# Side-chain chemistry at a nanobody interface with a putative molybdopterin oxidoreductase

A surface that mixes exposed hydrophobic groups with charges poses a chemical problem: a binder must cover the former without stripping the latter of water and leaving them unpaired. The site studied here, on strands and loops of a putative molybdopterin oxidoreductase, was such a surface.

Target sequence: MILKNIFLQGIFPFDGAGLEKAVPIHSQLSHFVPDGVINQTLYFRGGNSSAELITVVLMRDGVPMRYFPIAAKGDVHVPLRVVEDIDGGSLIELRLLADTGVSGSVVIDMGMVEH

Starting nanobody: QVQLVESGGGLVQAGGSLRLSCAASGSNFRFQTWGWYRQAPGKQREVVATSPTEDYNLYADSVKGRFTISRDNDKNTVDLQMNNLKPEDTADYYCRAAVQVGPTSLERYWGQGTQVTVSS

Residues are numbered sequentially along each chain, not by an antibody scheme. Initially, the nanobody's CDR2 and framework lay against target Pro24, Ser27, Phe32 and Leu91, while CDR3 gathered around target Arg60, Asp61 and Val63. All structures and changes in binding were predictions, with none measured.

## 1. T50Y/Y56M

The predicted interaction between the target and the T50Y/Y56M mutant suffered greatly. Binder Thr50 had rested on target Leu91, and binder Tyr56 on target Pro24. The mutant could not be placed reliably, leaving the effects of added bulk and a lost ring unresolved. The starting design remained the current lead.

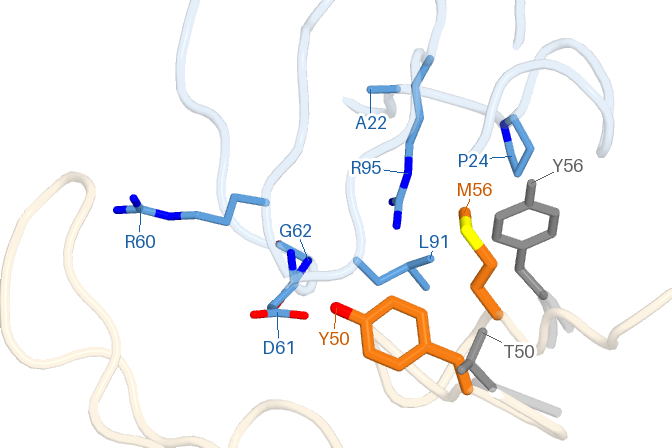
T50Y/Y56M near target Pro24 and Leu91, with old side chains gray, new ones orange and target residues blue. Only one of the repeated predictions is pictured each time, with dashes for its possible hydrogen bonds; some don't hold up in repeat predictions, and the text doesn't count them.

## 2. L106P/R108K

L106P/R108K improved predicted binding and became the current lead. Binder Pro106 retained leucine's contacts with target Arg60, Asp61 and Val63. Binder Lys108 kept a salt bridge to target Asp87, but gave up arginine's bridge to Asp61 and hydrogen bond to Ser90. It also avoided arginine's close approach to target Arg60. Reduced charge repulsion or a stiffer loop may have helped, although neither swap was tested alone.

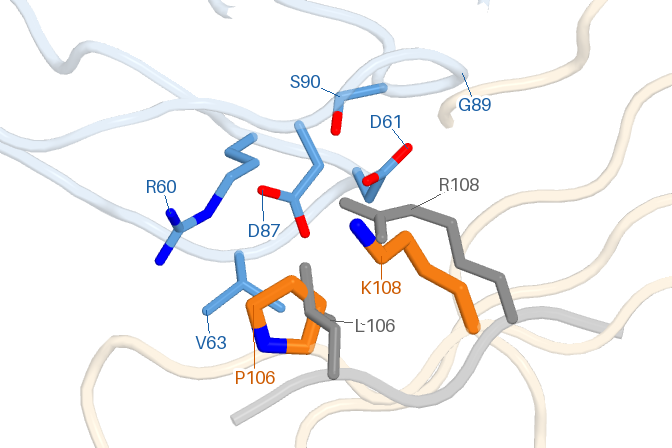
L106P/R108K beside target Arg60, Asp61, Val63 and Asp87.

## 3. Y56M

Given Y56M alone, binding was expected to be greatly diminished. Binder Tyr56 had contacted target Pro24 and hydrogen-bonded to the Ser27 backbone, whereas methionine yielded no dependable pose. A flexible chain was apparently a poor substitute for a flat ring.

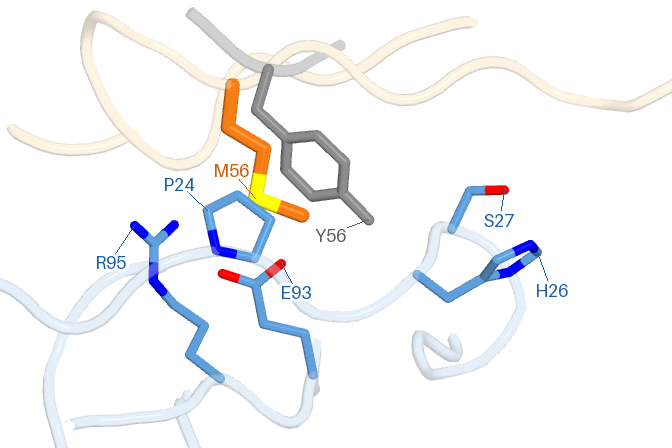
Y56M near target Pro24, His26 and Ser27.

## 4. T104I

The T104I mutant was a weaker predicted binder than the current lead. The backbone of binder Thr104 had hydrogen-bonded to target Arg60, but isoleucine made no persistent contact. The larger, nonpolar side chain may have shifted the loop.

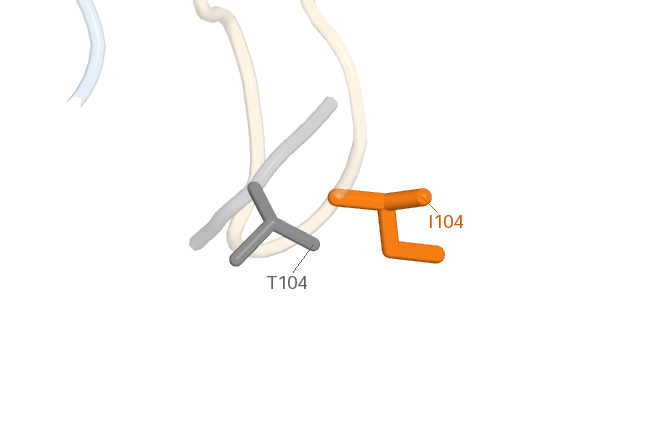
T104I, with the old binder superimposed on the new pose.

## 5. Q32S/P106A

Under Q32S/P106A, the modelled interface became weaker. Binder Ser32 lost glutamine's marginal contact with target Gly62, and binder Ala106 only grazed target Asp61 and Val63. The bond from binder Thr104 to target Arg60 also disappeared. Removing the proline ring plausibly loosened CDR3, though either swap could have contributed.

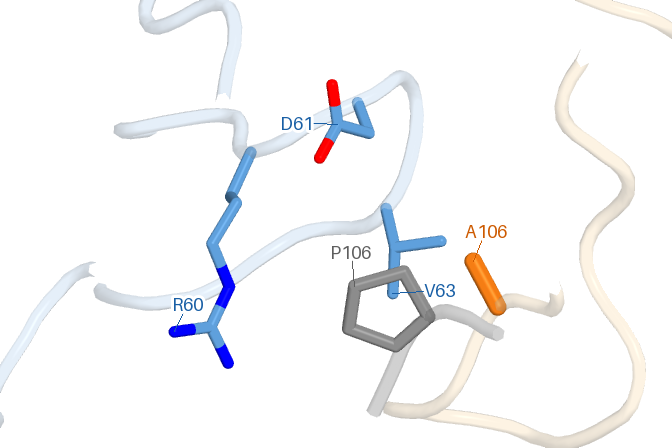
P106A beside target Arg60, Asp61 and Val63.

## 6. P106Y

The computed interaction suffered with P106Y. Tyrosine retained contact with target Asp61 but not Arg60 or Val63. Binder Thr104 again lost its hydrogen bond, and binder Thr50 left target Leu91. Fit to this stretch seemed to matter more than side-chain size.

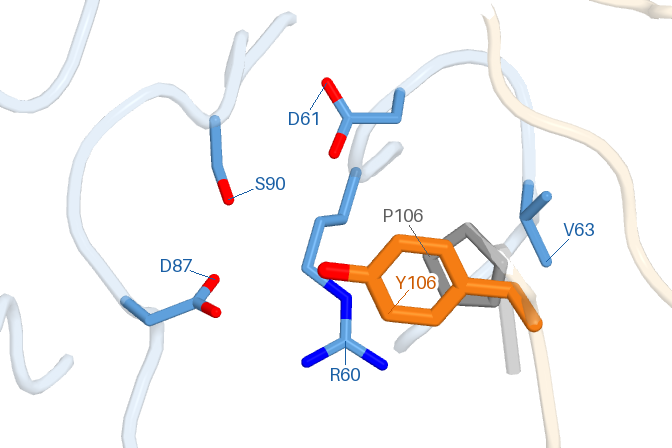
P106Y with target Arg60, Asp61 and Val63.

## 7. R96V

R96V weakened predicted binding. Binder Arg96 had formed a salt bridge with target Asp61 and a hydrogen bond to the Gly89 backbone, neither of which a short hydrocarbon could supply. Binder Lys108 took over the backbone bond, apparently without compensating fully, and binder Ala98 lost contact with target Asp61.

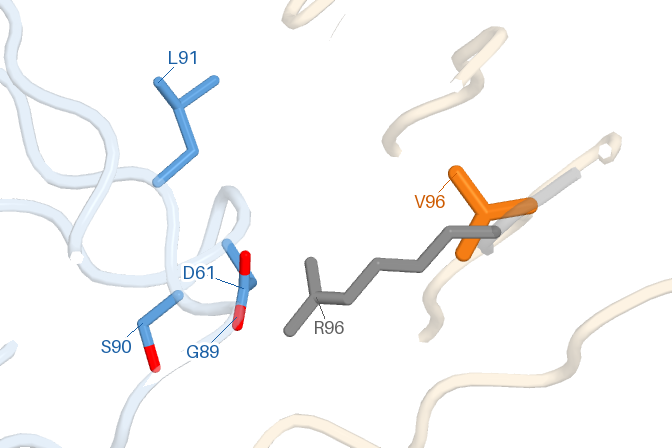
R96V near target Asp61 and Gly89.

## 8. Q100Y

With Q100Y, expected binding was sharply diminished. Binder Gln100 had lain against target Val63, and the mutant had no trustworthy pose. The rigid ring may have been too bulky, but no contacts were available to confirm this.

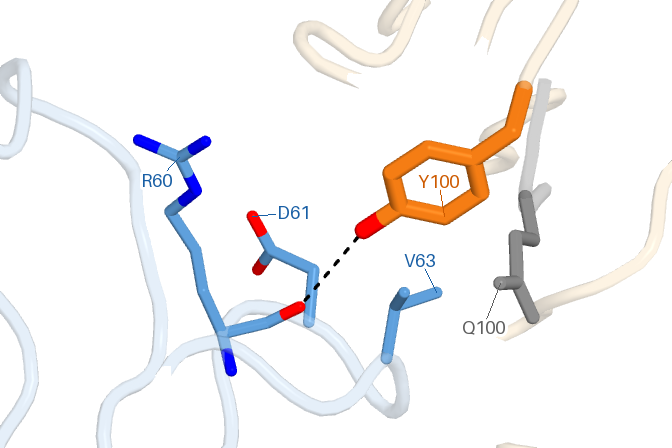
Q100Y beside target Arg60, Asp61 and Val63.

## 9. T33V

The T33V mutant was predicted to bind more strongly than the current lead, and replaced it. Binder Thr33 had hydrogen-bonded to the backbone of target Asp61 and Gly62. Valine simply nestled against Asp61, while binder Thr50 lost contact with target Leu91. These contacts did not explain the gain, though a buried hydroxyl does not always repay the cost of shedding its water.

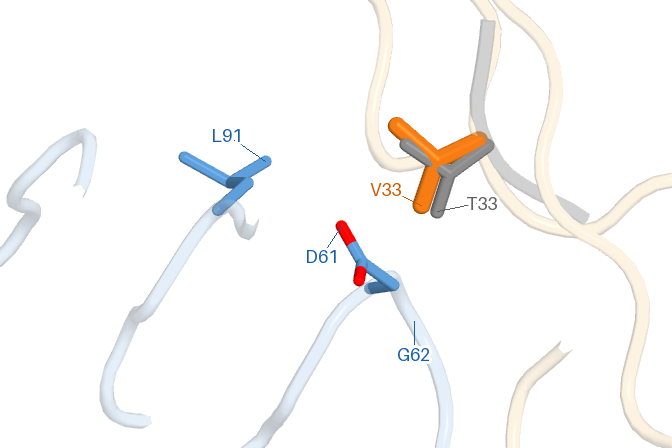
T33V near target Asp61, Gly62 and Leu91.

## 10. Y56F

Under Y56F, the modelled interface became stronger, and the swap was kept. Removing the hydroxyl sacrificed a hydrogen bond to the target Ser27 backbone, but the ring now lay against target Pro24, His26 and Ser27. Binder Thr53 also reached target Pro24. Freed from positioning a polar group, the ring may have settled more closely onto this loop.

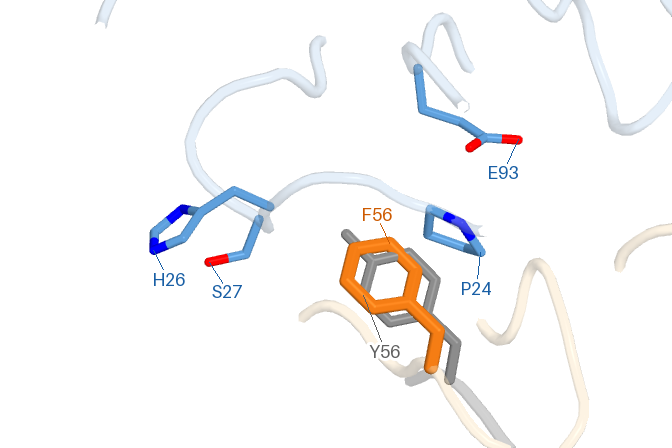
Y56F beside target Pro24, His26 and Ser27.

## 11. Q32K/P52V

The predicted interaction benefited from Q32K/P52V, and both swaps were carried forward. Binder Lys32 touched target Gly62, as glutamine had. Binder Val52 kept contact with target Leu91 and added Glu93, while losing a backbone hydrogen bond to Arg95.

Nearby, binder Val33 replaced Leu58 on target Leu91, and binder Thr50 and Leu58 replaced Tyr37 on target Phe32. Binder Gln44 lost its bond to the target Asp35 backbone. Better hydrophobic packing was a plausible cause, but could not be assigned to either swap.

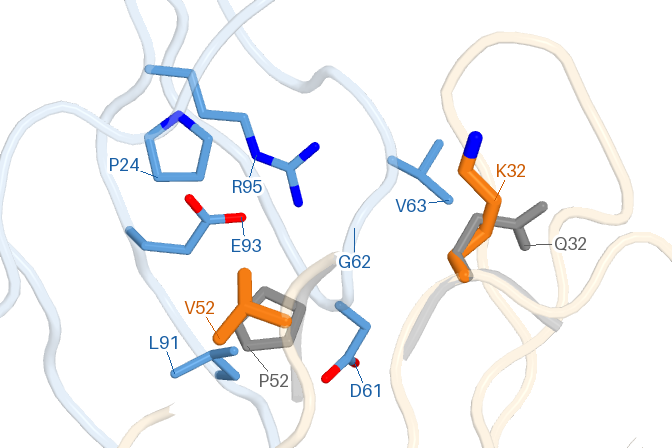
Q32K/P52V with target Gly62, Leu91, Glu93 and Arg95.

## 12. V52A

V52A weakened computed binding. Alanine only brushed target Leu91 and Arg95, where valine had sat against Leu91 and Glu93. Binder Tyr37 and Leu58 reverted to their earlier partners, suggesting that valine's branches supported the surrounding arrangement.

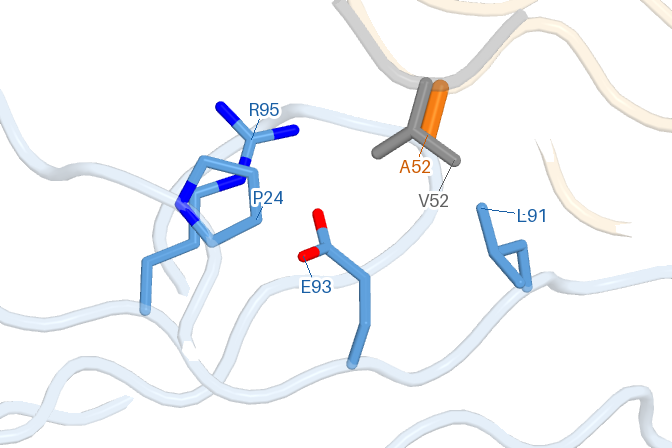
V52A near target Leu91, Glu93 and Arg95.

## 13. P103L/K108N

Given P103L/K108N, much poorer binding was expected. In the current lead, binder Lys108 now formed a salt bridge with target Asp61 and a hydrogen bond to Ser90; the shorter, neutral asparagine scarcely reached Asp61. Binder Leu103 lost proline's faint contacts with target Val63 and Pro64, and packing on target Leu91 diminished. The missing charge was a likely contributor, although the proline may also have shaped the loop.

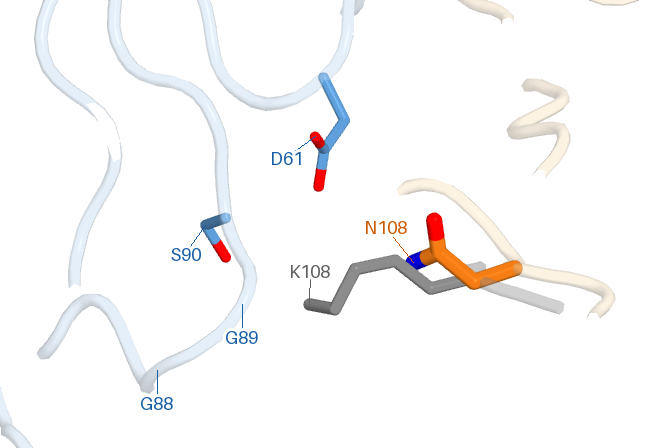
K108N beside target Asp61, Gly89 and Ser90.

## 14. L58S

The L58S mutant was a weaker predicted binder than the current lead. Serine still met target Ser27 but no longer reached Phe32. Binder Val47 and Thr50 also left that ring, and binder Tyr37 and Trp110 met it instead. Leucine's nonpolar bulk probably held this patch together.

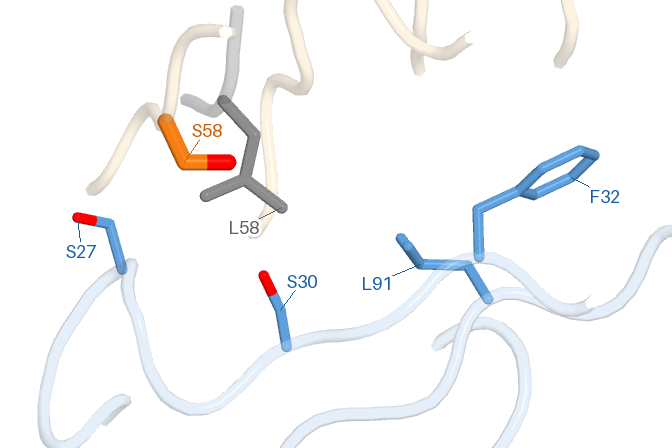
L58S near target Ser27 and Phe32.

## 15. T104S

Under T104S, the modelled interface became neither appreciably stronger nor weaker, and threonine was retained. Serine preserved the backbone hydrogen bond to target Arg60, while binder Lys108 gained a salt bridge to target Asp87. Together with T104I, this suggested that a small polar residue sufficed here.

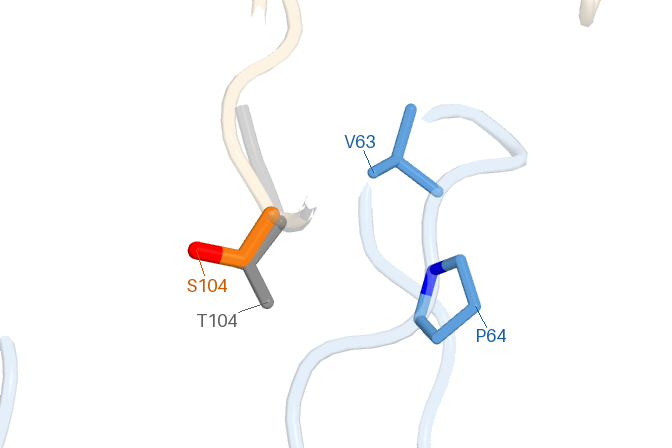
T104S near target Val63 and Pro64.

## 16. V52L/P106S

The computed interaction suffered with V52L/P106S. Binder Leu52 touched target Glu93 but lost Leu91, and binder Ser106 only skimmed target Arg60, Asp61 and Val63. Binder Val33, Val47 and Thr50 also lost hydrophobic contacts. Both positions appeared to fit less well, so neither could be singled out.

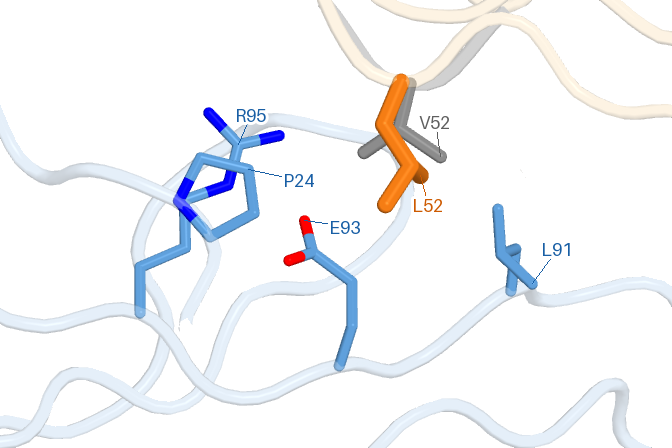
V52L beside target Leu91 and Glu93.

## 17. L58F/K108P

L58F/K108P greatly weakened predicted binding, and no reliable pose emerged. Phenylalanine may have crowded the space that binder Leu58 occupied by target Ser27 and Phe32. Proline removed the charge facing target Asp61 and could have distorted CDR3. These possibilities were not separated.

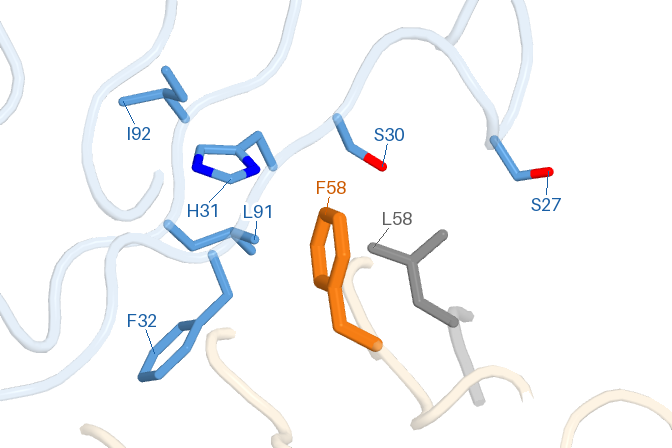
L58F near target Ser27, Phe32 and Leu91.

## 18. F56N

Given F56N, binding was expected to diminish. Asparagine kept contact with target Pro24 but lost His26 and Ser27, and binder Tyr37 replaced Leu58 on target Phe32. A small amide presumably could not cover the loop as a ring did.

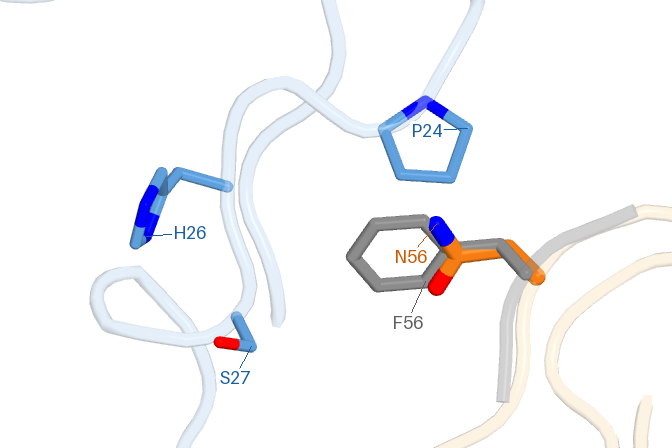
F56N with target Pro24, His26 and Ser27.

## What the target wants from a binder

The best design was mutant 11, carrying Q32K/T33V/P52V/Y56F/L106P/R108K. It had a confidently modelled interface and was predicted to bind far better than the start.

Final sequence: QVQLVESGGGLVQAGGSLRLSCAASGSNFRFKVWGWYRQAPGKQREVVATSVTEDFNLYADSVKGRFTISRDNDKNTVDLQMNNLKPEDTADYYCRAAVQVGPTSPEKYWGQGTQVTVSS

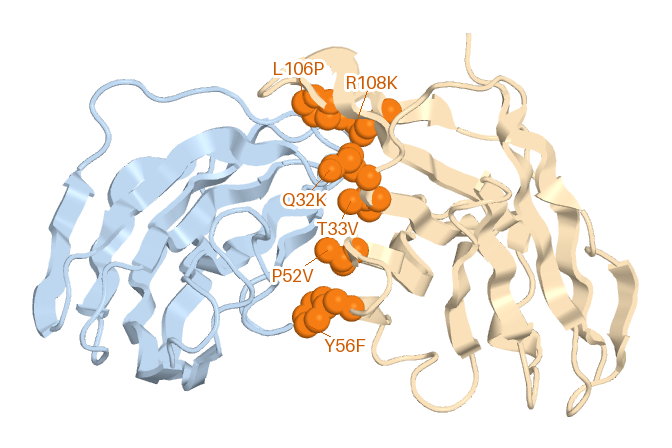
The final complex, with the target pale blue, the binder pale orange and side chains differing from the start as orange spheres.

Around target Asp61, the predictions favored positive charge from binder Arg96 and Lys108, with nonpolar Val33 alongside. Against target Arg60 and Val63, they preferred proline at binder position 106, threonine or serine at 104, and glutamine over tyrosine at 100.

Across the more hydrophobic surface, they favored an aromatic ring at binder position 56, best without a hydroxyl, over target Pro24, His26 and Ser27. Branched aliphatic residues suited the strands, with binder Val52 on target Leu91 and binder Leu58 on target Phe32. The separate value of binder Lys32 remained unknown.

The predictions disfavored removing the binder's charges near target Asp61, replacing its ring at 56 with a nonaromatic chain, shrinking its residues 52 or 58, and placing tyrosine at 100 or 106. Hydroxyl hydrogen bonds at binder positions 33 and 56 were dispensable when a nonpolar side chain preserved the shape.